# A nanobody against the bacterial chaperone DnaJ

Target, the molecular chaperone DnaJ from Bacteria (possibly one domain of it): MTKRSETFLSLVHSDPANPLFRFSLGQCLLQEGKAQDALIHLEKAAAAKADWMMPKILLGKCYLALGQKEPAKVVLQEALQCAVSQGHEDPEAELRVLLSQL

Starting design, a nanobody numbered sequentially from its first residue: QVQLQESGGGLVQAGGSLRLSCAASGSTSRIEIMGWYRQAPGKEREQVAGINVDGSALYADSVKGRFTISRDNDTVYLQMNSLKPEDTAVYYCAAVPEYNGYDPSAYQYWGQGTQVTVSS

Predicted starting complex, target first:
Amino acid sequence: MTKRSETFLSLVHSDPANPLFRFSLGQCLLQEGKAQDALIHLEKAAAAKADWMMPKILLGKCYLALGQKEPAKVVLQEALQCAVSQGHEDPEAELRVLLSQL
Amino acid sequence: QVQLQESGGGLVQAGGSLRLSCAASGSTSRIEIMGWYRQAPGKEREQVAGINVDGSALYADSVKGRFTISRDNDTVYLQMNSLKPEDTAVYYCAAVPEYNGYDPSAYQYWGQGTQVTVSS
């Protein structure tokens, strides 16, 4: 049986520089409970565009799943800055709650 | 197996707007990613925008702030505002269906392309 993440793995293999493919793979791997496998892909997606909020949020959650509280705080603060500057009210509220618990 | 039908291309003066649309059909599984690429004469095809099933969107730096991608199920749209002559290209719809366990292909499917011409 093939998991949903294998679709995105094939895409990343064919176009490794595409940040949306990287993000989608990382997102899917994290949803599958494979935080360690998701880590590199979410890191690459977050690094690809400094103003792209969603990979930073998922990378932070990925770090938390791996018990890495300090890197999680850093990237979630970056995501919060994106949410504030870009007017993303619901993500901003979620991020403030999440950061308060760290 | 996935068929992509683009529409909305054409000729427009600089500063104008166009809205492209693309409907996907024939897929037996959910379409995971939809997007728009473009290719100008003598240049490589480049990704303009993409959107996944969860609504996360990505834009090329050259179009950010001017173009908006959106999606309604298996139909993707590209609202193109403040068009410039350098936006002139053939625009291609692309789609990636979810792998369903019976077809091992994870290939991206392509539309035939629609011409967008922006005159100065």
């Amino acid at each position: 049986m093939t998991k949903r993440s294998e679709t995105f793995l094939s895409l990343v293999h064919s176009d490794p520089a595409n940040p949306l493919f990287r993000f989608s793979l990382g997102q899917c791997l994290l949803q599958e409970g494979k935080a360690q496998d998701a880590l590199i892909h979410l890191e690459k997606a977050a690094a690809a565009k400094a103003d792209w909020m969603m990979p930073k949020i998922l990378l932070g959650k990925c770090y938390l799943a791996l018990g890495q509280k300090e890197p999680a705080k850093v990237v979630l603060q970056e995501a919060l800055q994106c949410a504030v500057s870009q007017g993303h009210e619901d993500p901003e509220a979620e991020l403030r709650v999440l950061l308060s618990q760290l | 197996q996935v068929q992509l039908q683009e529409s909305g291309g054409g000729l427009v003066q600089a500063g104008g707007s166009l809205r492209l649309s693309c409907a996907a059909s024939g897929s037996t599984s959910r379409i995971e990613i939809m997007g728009w690429y473009r290719q100008a004469p003598g240049k490589e095809r480049e990704q303009v925008a993409g959107i996944n099933v969860d609504g996360s969107a990505l834009y090329a730096d050259s179009v950010k702030g001017r173009f908006t991608i959106s999606r309604d199920n298996d139909t993707v749209y590209l609202q193109m505002n403040s068009l410039k002559p350098e936006d002139t290209a053939v625009y291609y719809c692309a789609a990636v269906p979810e792998y369903n366990g019976y077809d091992p292909s994870a290939y991206q499917y392509w539309g035939q392309g629609t011409q967008v011409t922006v005159s100065s």

Both the structures and the binding outcomes in these notes are computed, inferred from modelled complexes and not measured at the bench.

## Trial 1: E32→K and V96→P

Two substitutions go in together. In CDR1, the binder's E32 forms a salt bridge with the target's R4 and also rests on F8. In CDR3, V96 lies against the target's L11. The pair leaves the binder's hold on the target looser than in the best design so far, by prediction, so the starting design stays in place. The model gives neither new residue a dependable position. A likely factor is charge: K32 would set a positive side chain near R4, where a negative one had been. The trial cannot separate this from the effect of P96.

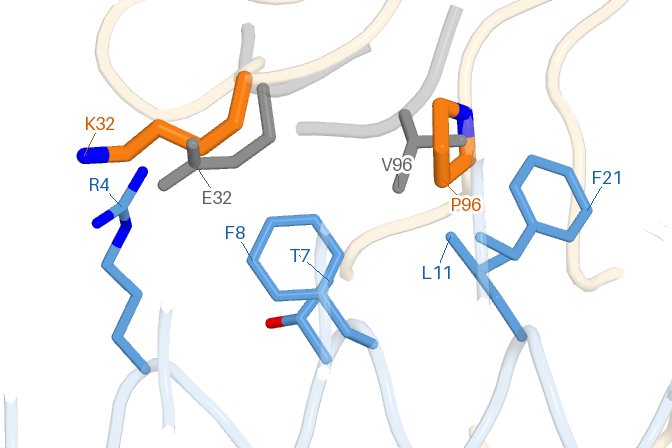
Close-up of E32→K and V96→P laid onto the earlier design's pose, with old side chains gray, new ones orange and target residues R4, T7, F8, L11 and F21 blue. These views use one predicted model apiece and draw its polar contacts as dashes; the discussion ignores those that don't recur across predictions.

## Trial 2: I51→W

I51, in CDR2, makes only slight contact with the target's L20. Annotation for I51→W: affinity-reducing, as predicted. The substitution is dropped. W51 has no trustworthy placement in the model, so contacts cannot explain the result. Tryptophan is much larger than isoleucine, and crowding is a reasonable guess.

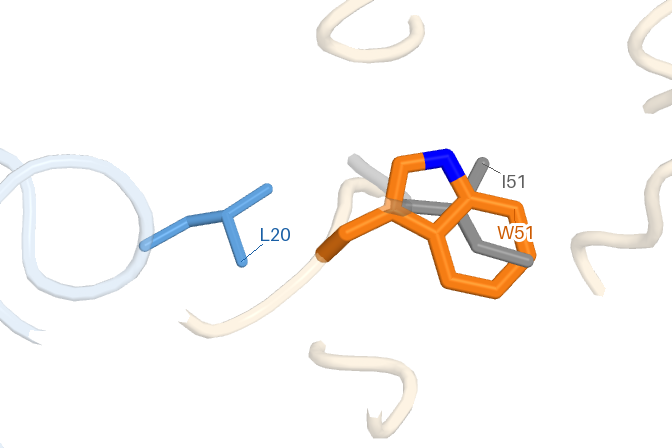
Close-up of I51→W laid onto the earlier design's pose, with target residue L20.

## Trial 3: Y59→W

Y59, at the end of CDR2, reaches the target through its backbone, which hydrogen-bonds to K49. If Y59→W is made, binding to the target is likely to be comparable. The best design so far is kept unchanged. W59 only grazes K49 and the backbone bond is gone, but the binder's K64 no longer sits close to the like-charged K49. That relief may offset the lost bond.

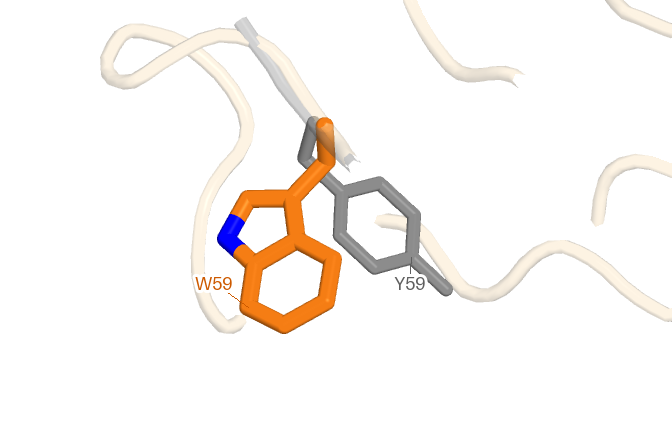
Close-up of Y59→W, with no target residue close enough to be drawn.

## Trial 4: R30→K, P97→F and E98→D

This trial changes three residues. R30, in CDR1, sits near the target's R4, a like charge. In CDR3, P97 has a marginal contact with T7, and E98 lies against R4. Against the best design so far, the trio is predicted to leave the binder a poorer binder, and it is not carried forward. None of the three new residues is placed reliably. R30→K keeps the positive charge and E98→D the negative one, so net charge does not account for the loss, and the trial cannot say which substitution matters.

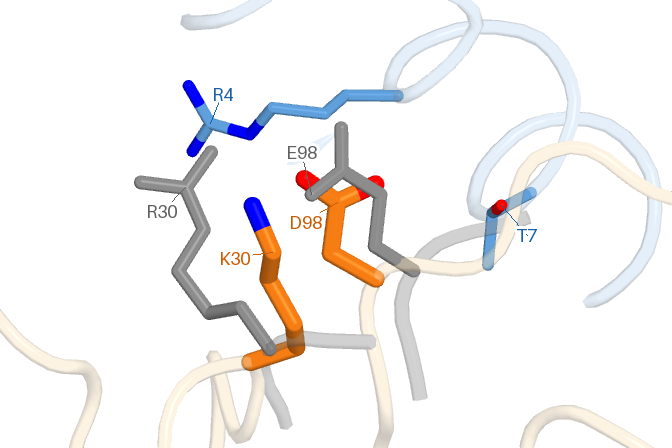
Close-up of R30→K and E98→D, with target residues R4 and T7.

## Trial 5: L58→K

L58, in CDR2, has one of the broadest contacts in the binder, covering the target's P19, L20, K49 and W52. The substitution leaves the predicted hold on the target looser than before, and L58 is retained. K58 has no settled position in the model. The likely reason is that lysine brings a positive charge to a largely greasy patch that already contains the target's own K49.

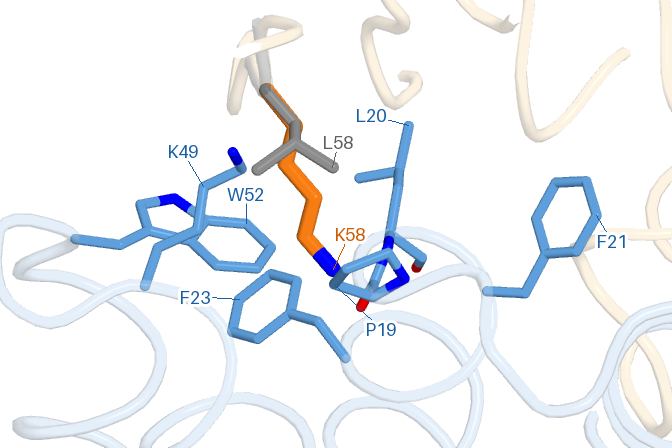
Close-up of L58→K laid onto the earlier design's pose, with target residues P19, L20, F21, F23, K49 and W52.

## Trial 6: G50→N

G50 lies at the start of CDR2 and just reaches the target's L20. Annotation for G50→N: affinity-reducing, again a prediction. Glycine stays. The modelled position of N50 is too uncertain to interpret. Asparagine adds a polar side chain where there was none, beside a greasy leucine, which may be unwelcome in both size and polarity.

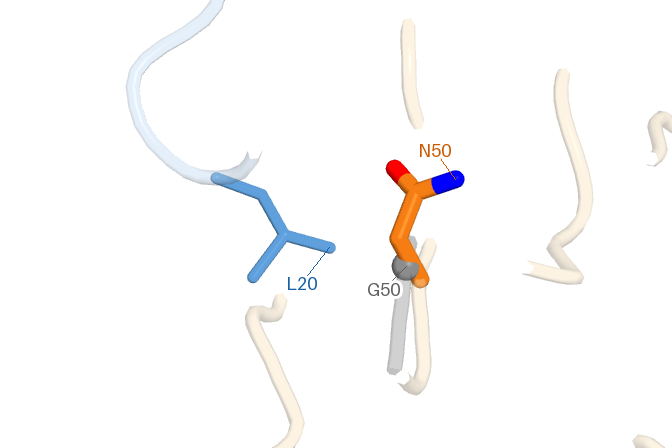
Close-up of G50→N, with target residue L20.

## Trial 7: N52→D

N52, in CDR2, hydrogen-bonds to two polar target residues, S24 and Q27. If N52→D is made, binding is likely to be poorer, so the best design so far does not change. D52 lacks a reliable pose. The two side chains are almost the same size, so the added negative charge is the likelier culprit: it may upset hydrogen bonding that suits a neutral amide.

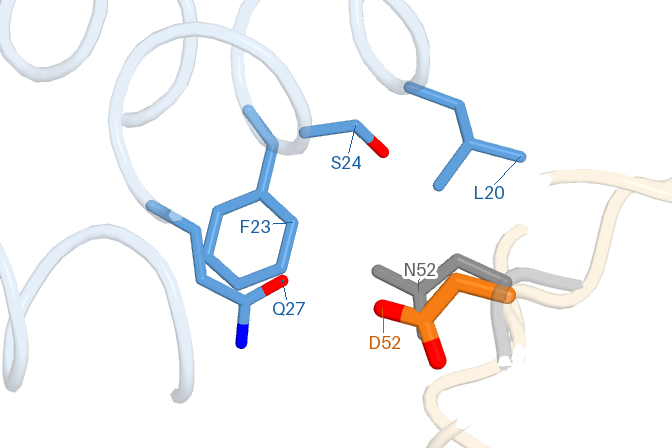
Close-up of N52→D laid onto the earlier design's pose, with target residues L20, F23, S24 and Q27.

## Trial 8: N52→Y and L58→I

Two CDR2 positions change at once: N52, bonded to the target's S24 and Q27, and L58, spread over P19, L20, K49 and W52. Against the best design so far, the double substitution is predicted to leave the binder a poorer binder, and neither change is kept. Both new residues are left without a credible placement. Tyrosine is far bulkier than asparagine, while isoleucine is as greasy as leucine but shaped differently. Either could contribute, and the trial does not divide the blame.

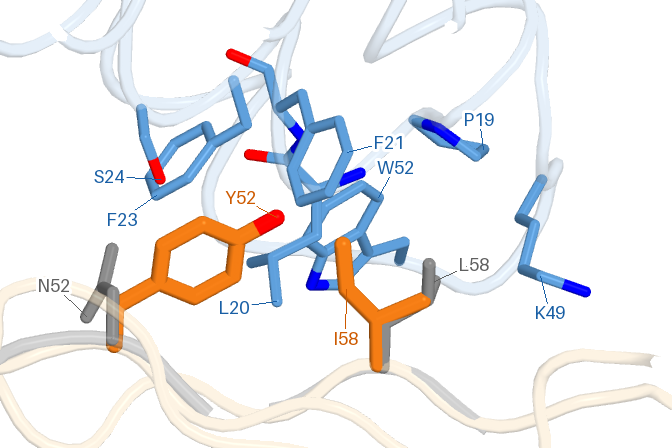
Close-up of N52→Y and L58→I laid onto the earlier design's pose, with target residues P19, L20, F21, F23, S24, K49 and W52.

## Trial 9: L58→V and A106→F

L58 changes again, this time alongside A106, a CDR3 residue with no steady contact to the target. The pair loosens the binder's predicted hold relative to the best design so far, which therefore stands. Neither V58 nor F106 is modelled with confidence. Valine is shorter than leucine and may cover less of the target's P19, L20 and W52, though F106 adds bulk of its own and could be equally responsible.

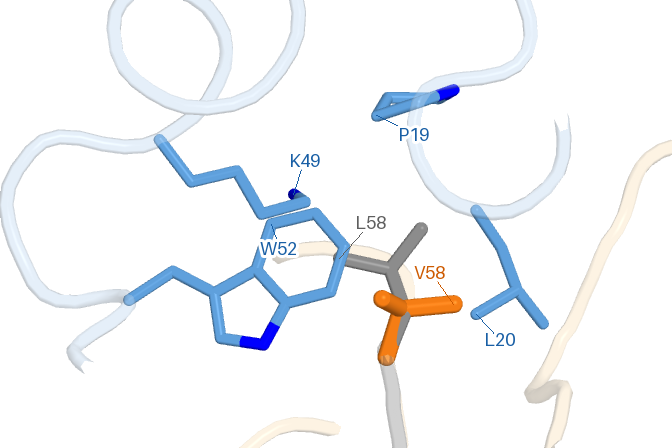
Close-up of L58→V laid onto the earlier design's pose, with target residues P19, L20, K49 and W52.

## Trial 10: R30→Y, V96→E and Y99→I

R30 is near the target's R4, V96 rests on L11, and Y99, in CDR3, hydrogen-bonds to T7 through its backbone. Annotation for the three together: affinity-reducing, by prediction. All three are set aside. The new side chains have no firm positions. V96→E would put a charge against the greasy L11, a plausible cost, but the other two substitutions cannot be cleared.

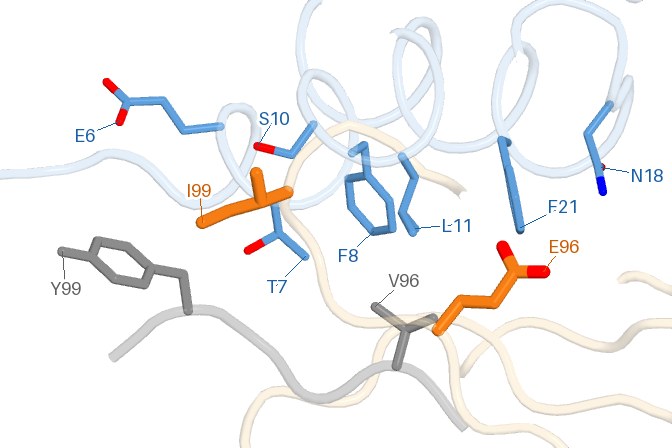
Close-up of V96→E and Y99→I laid onto the earlier design's pose, with target residues E6, T7, F8, S10, L11, N18 and F21.

## Trial 11: Y99→F

Y99 is now changed alone, with its backbone bond to the target's T7 as the contact at stake. If Y99→F is made, predicted binding is likely to be comparable, and tyrosine remains. F99 keeps the backbone bond and lies against E6 and T7. The two residues differ only by a hydroxyl, so this position does not seem to depend on it here.

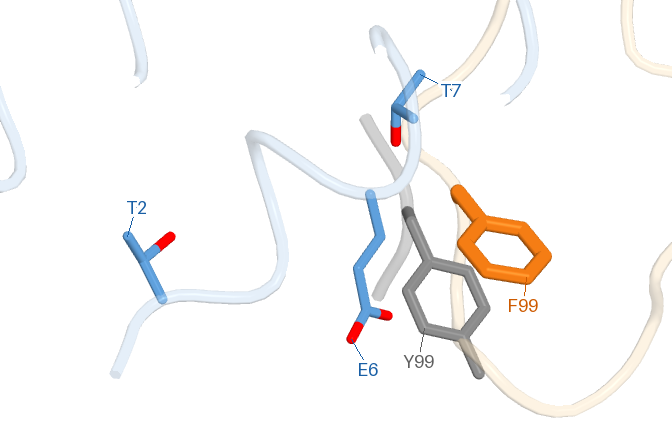
Close-up of Y99→F, with target residues T2, E6 and T7.

## Trial 12: D54→F

D54, in CDR2, hydrogen-bonds to the target's Q27. Against the best design so far, D54→F is predicted to leave the binder a far better binder, and it becomes the new best. F54 spreads over R4, F8, Q27, C28 and Q31. Nearby, the binder's S56 now hydrogen-bonds to Q27, V53 touches R4, and E32 reaches T7. The likely gain is a broad aromatic contact, including one with the target's F8, in place of a single polar bond.

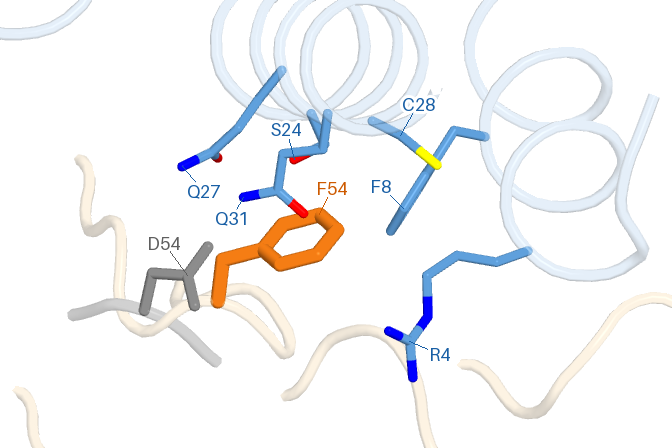
Close-up of D54→F, with target residues R4, F8, S24, Q27, C28 and Q31.

## Trial 13: N52→F and D103→S

With F54 in place, N52 still bonds to the target's S24 and Q27, while D103, in CDR3, has no steady contact. The pair leaves the binder's predicted hold far looser, and the F54 design stays the best so far. The model settles on no position for either new residue. Phenylalanine cannot replace the side-chain hydrogen bonds of N52, which probably hurts, although D103→S is also present.

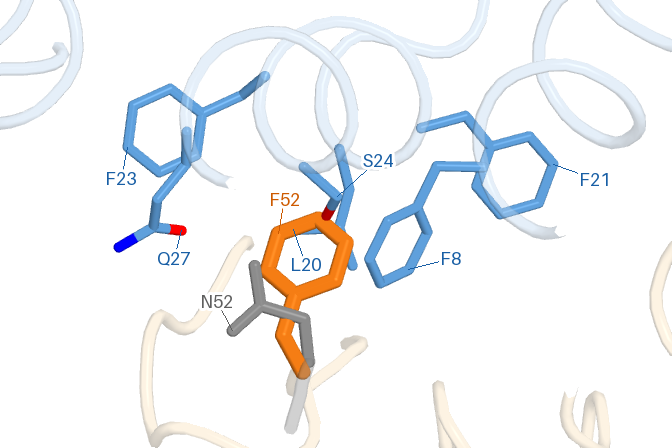
Close-up of N52→F laid onto the earlier design's pose, with target residues F8, L20, F21, F23, S24 and Q27.

## Trial 14: E32→K

E32 is now tested alone. It has its salt bridge with the target's R4 and contacts with T7 and F8. Annotation for E32→K: strongly affinity-reducing, as predicted. Glutamate is kept. Here the new residue is placed clearly: K32 still touches T7 and F8, but its positive charge sits close to R4. Repulsion in place of attraction is the likely reason.

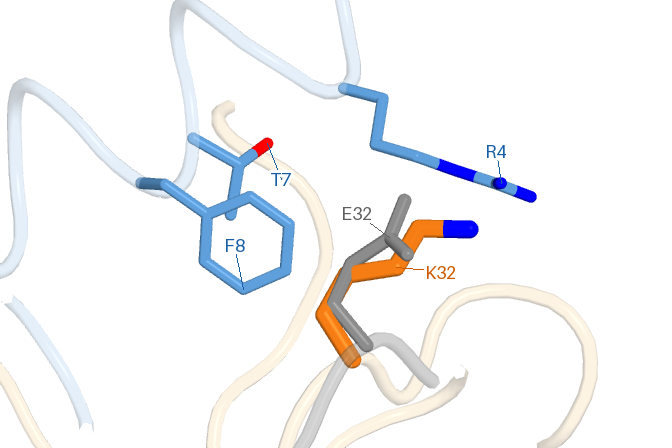
Close-up of E32→K, with target residues R4, T7 and F8.

## Trial 15: S105→V

S105, late in CDR3, has no steady contact with the target. If S105→V is made, binding is likely to be better, and the substitution is carried forward. V105 itself only brushes S10. More changes next door, where the binder's A106 now lies against T7 and bonds to S10 through its backbone. The benefit may therefore come from a shift in the loop more than from valine's own contact.

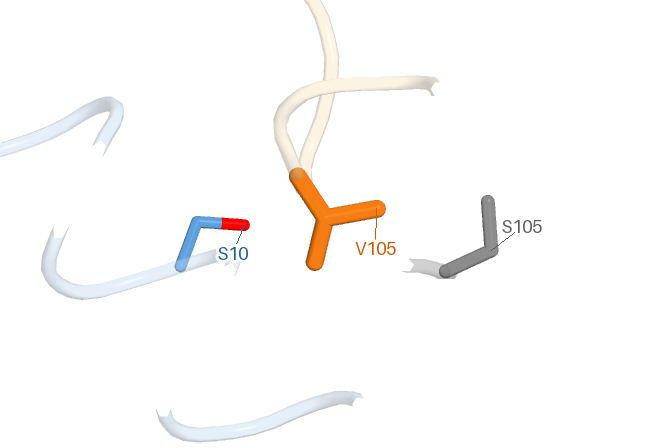
Close-up of S105→V, the old binder laid onto the new pose, with target residue S10.

## Trial 16: V53→S and P104→G

V53, in CDR2, rests on the target's R4, while P104, in CDR3, has no steady contact. Against the best design so far, the pair is predicted to leave the binder a better binder, and both substitutions are kept. S53 hydrogen-bonds to R4 and G104 comes just within reach of S10. The binder's R30 also gains contact with R4, and I33 with L20. A polar partner for the charged R4 is a plausible help, but the share due to G104 is unknown.

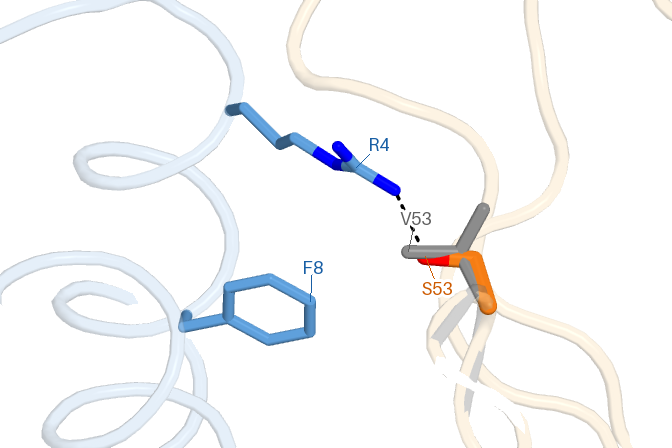
Close-up of V53→S, with target residues R4 and F8.

## Trial 17: V96→F, N100→E and D103→P

All three sit in CDR3. V96 lies on the target's L11, N100 has a faint contact with K3, and D103 touches nothing steadily. Together they leave the binder's predicted hold tighter, and all three are carried forward. F96 covers both L11 and F21, E100 has no steady contact, and P103 lightly meets E6. Some contacts of E32 and A106 with T7 disappear, while Y99 gains K3. The larger greasy surface of F96 is a likely contributor, not a proven one.

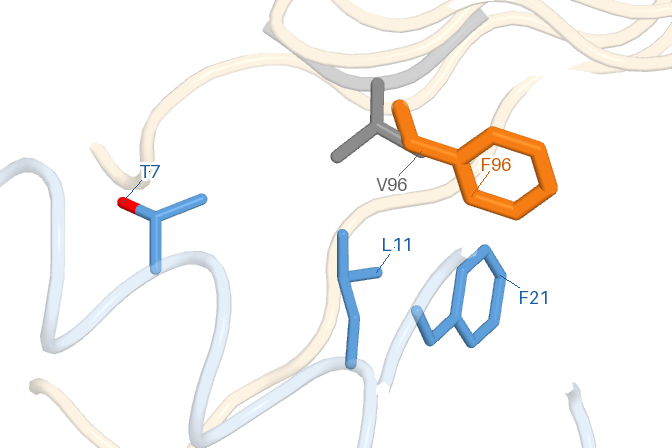
Close-up of V96→F, with target residues T7, L11 and F21.

## Trial 18: I33→L

I33, in CDR1, packs against the target's F8, L20 and F21. Annotation for I33→L: strongly affinity-reducing, once more a prediction. Isoleucine stays. L33 trades F8 for L11 and keeps L20 and F21. Elsewhere, E32 no longer packs on R4, and E98 and Y99 lose K3. Both residues are greasy and equal in size, so the difference in branching may be what disturbs the fit.

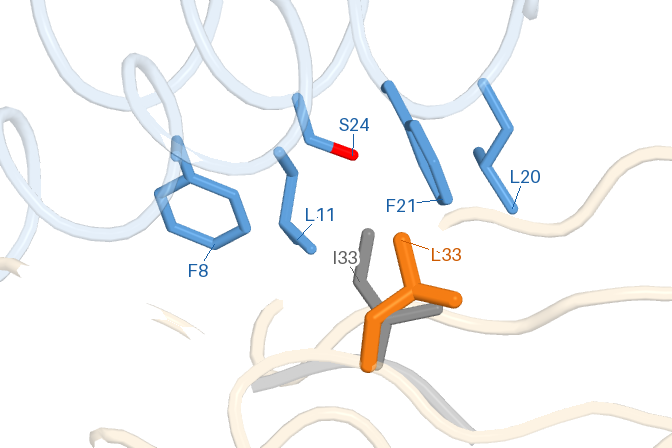
Close-up of I33→L, with target residues F8, L11, L20, F21 and S24.

## Final design

The design standing after trial 17 is the overall best, predicted to bind far better than the start. It carries V53→S, D54→F, V96→F, N100→E, D103→P, P104→G and S105→V.

Final design: QVQLQESGGGLVQAGGSLRLSCAASGSTSRIEIMGWYRQAPGKEREQVAGINSFGSALYADSVKGRFTISRDNDTVYLQMNSLKPEDTAVYYCAAFPEYEGYPGVAYQYWGQGTQVTVSS

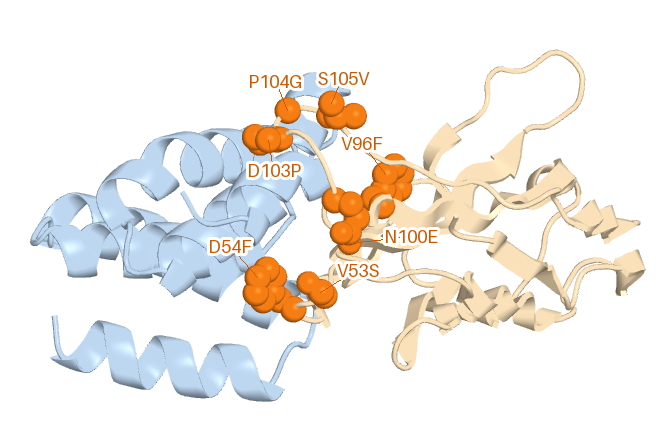
The whole final complex, target pale blue and binder pale orange, with the side chains that differ from the start shown as orange spheres.

## What this target wants from a binder

The predictions favor a binder that covers the target's greasy surface and answers its charges. Position 54 favors a large aromatic residue, which reaches F8 and its neighbors; this is the clearest gain from a single substitution. Position 33 favors isoleucine, and even leucine costs a great deal. Position 58 favors leucine over P19, L20 and W52: lysine fares worse alone, and valine and isoleucine fare worse in company. Phenylalanine at 96 looks promising against L11 and F21, though it arrived with two other changes.

Near the target's R4, position 32 needs a negative charge, and lysine there is best avoided. Serine at 53 may help by bonding to R4, but it was tested only with P104→G. Position 52 favors asparagine, facing S24 and Q27. Aspartate alone is worse, and tyrosine and phenylalanine fail in combinations.

The predictions also advise against tryptophan at 51 and asparagine at 50. Positions 59 and 99 tolerate an aromatic swap, so they offer little to gain from one. Valine at 105 helps even with little contact of its own, a reminder that a loop residue can matter through its neighbors.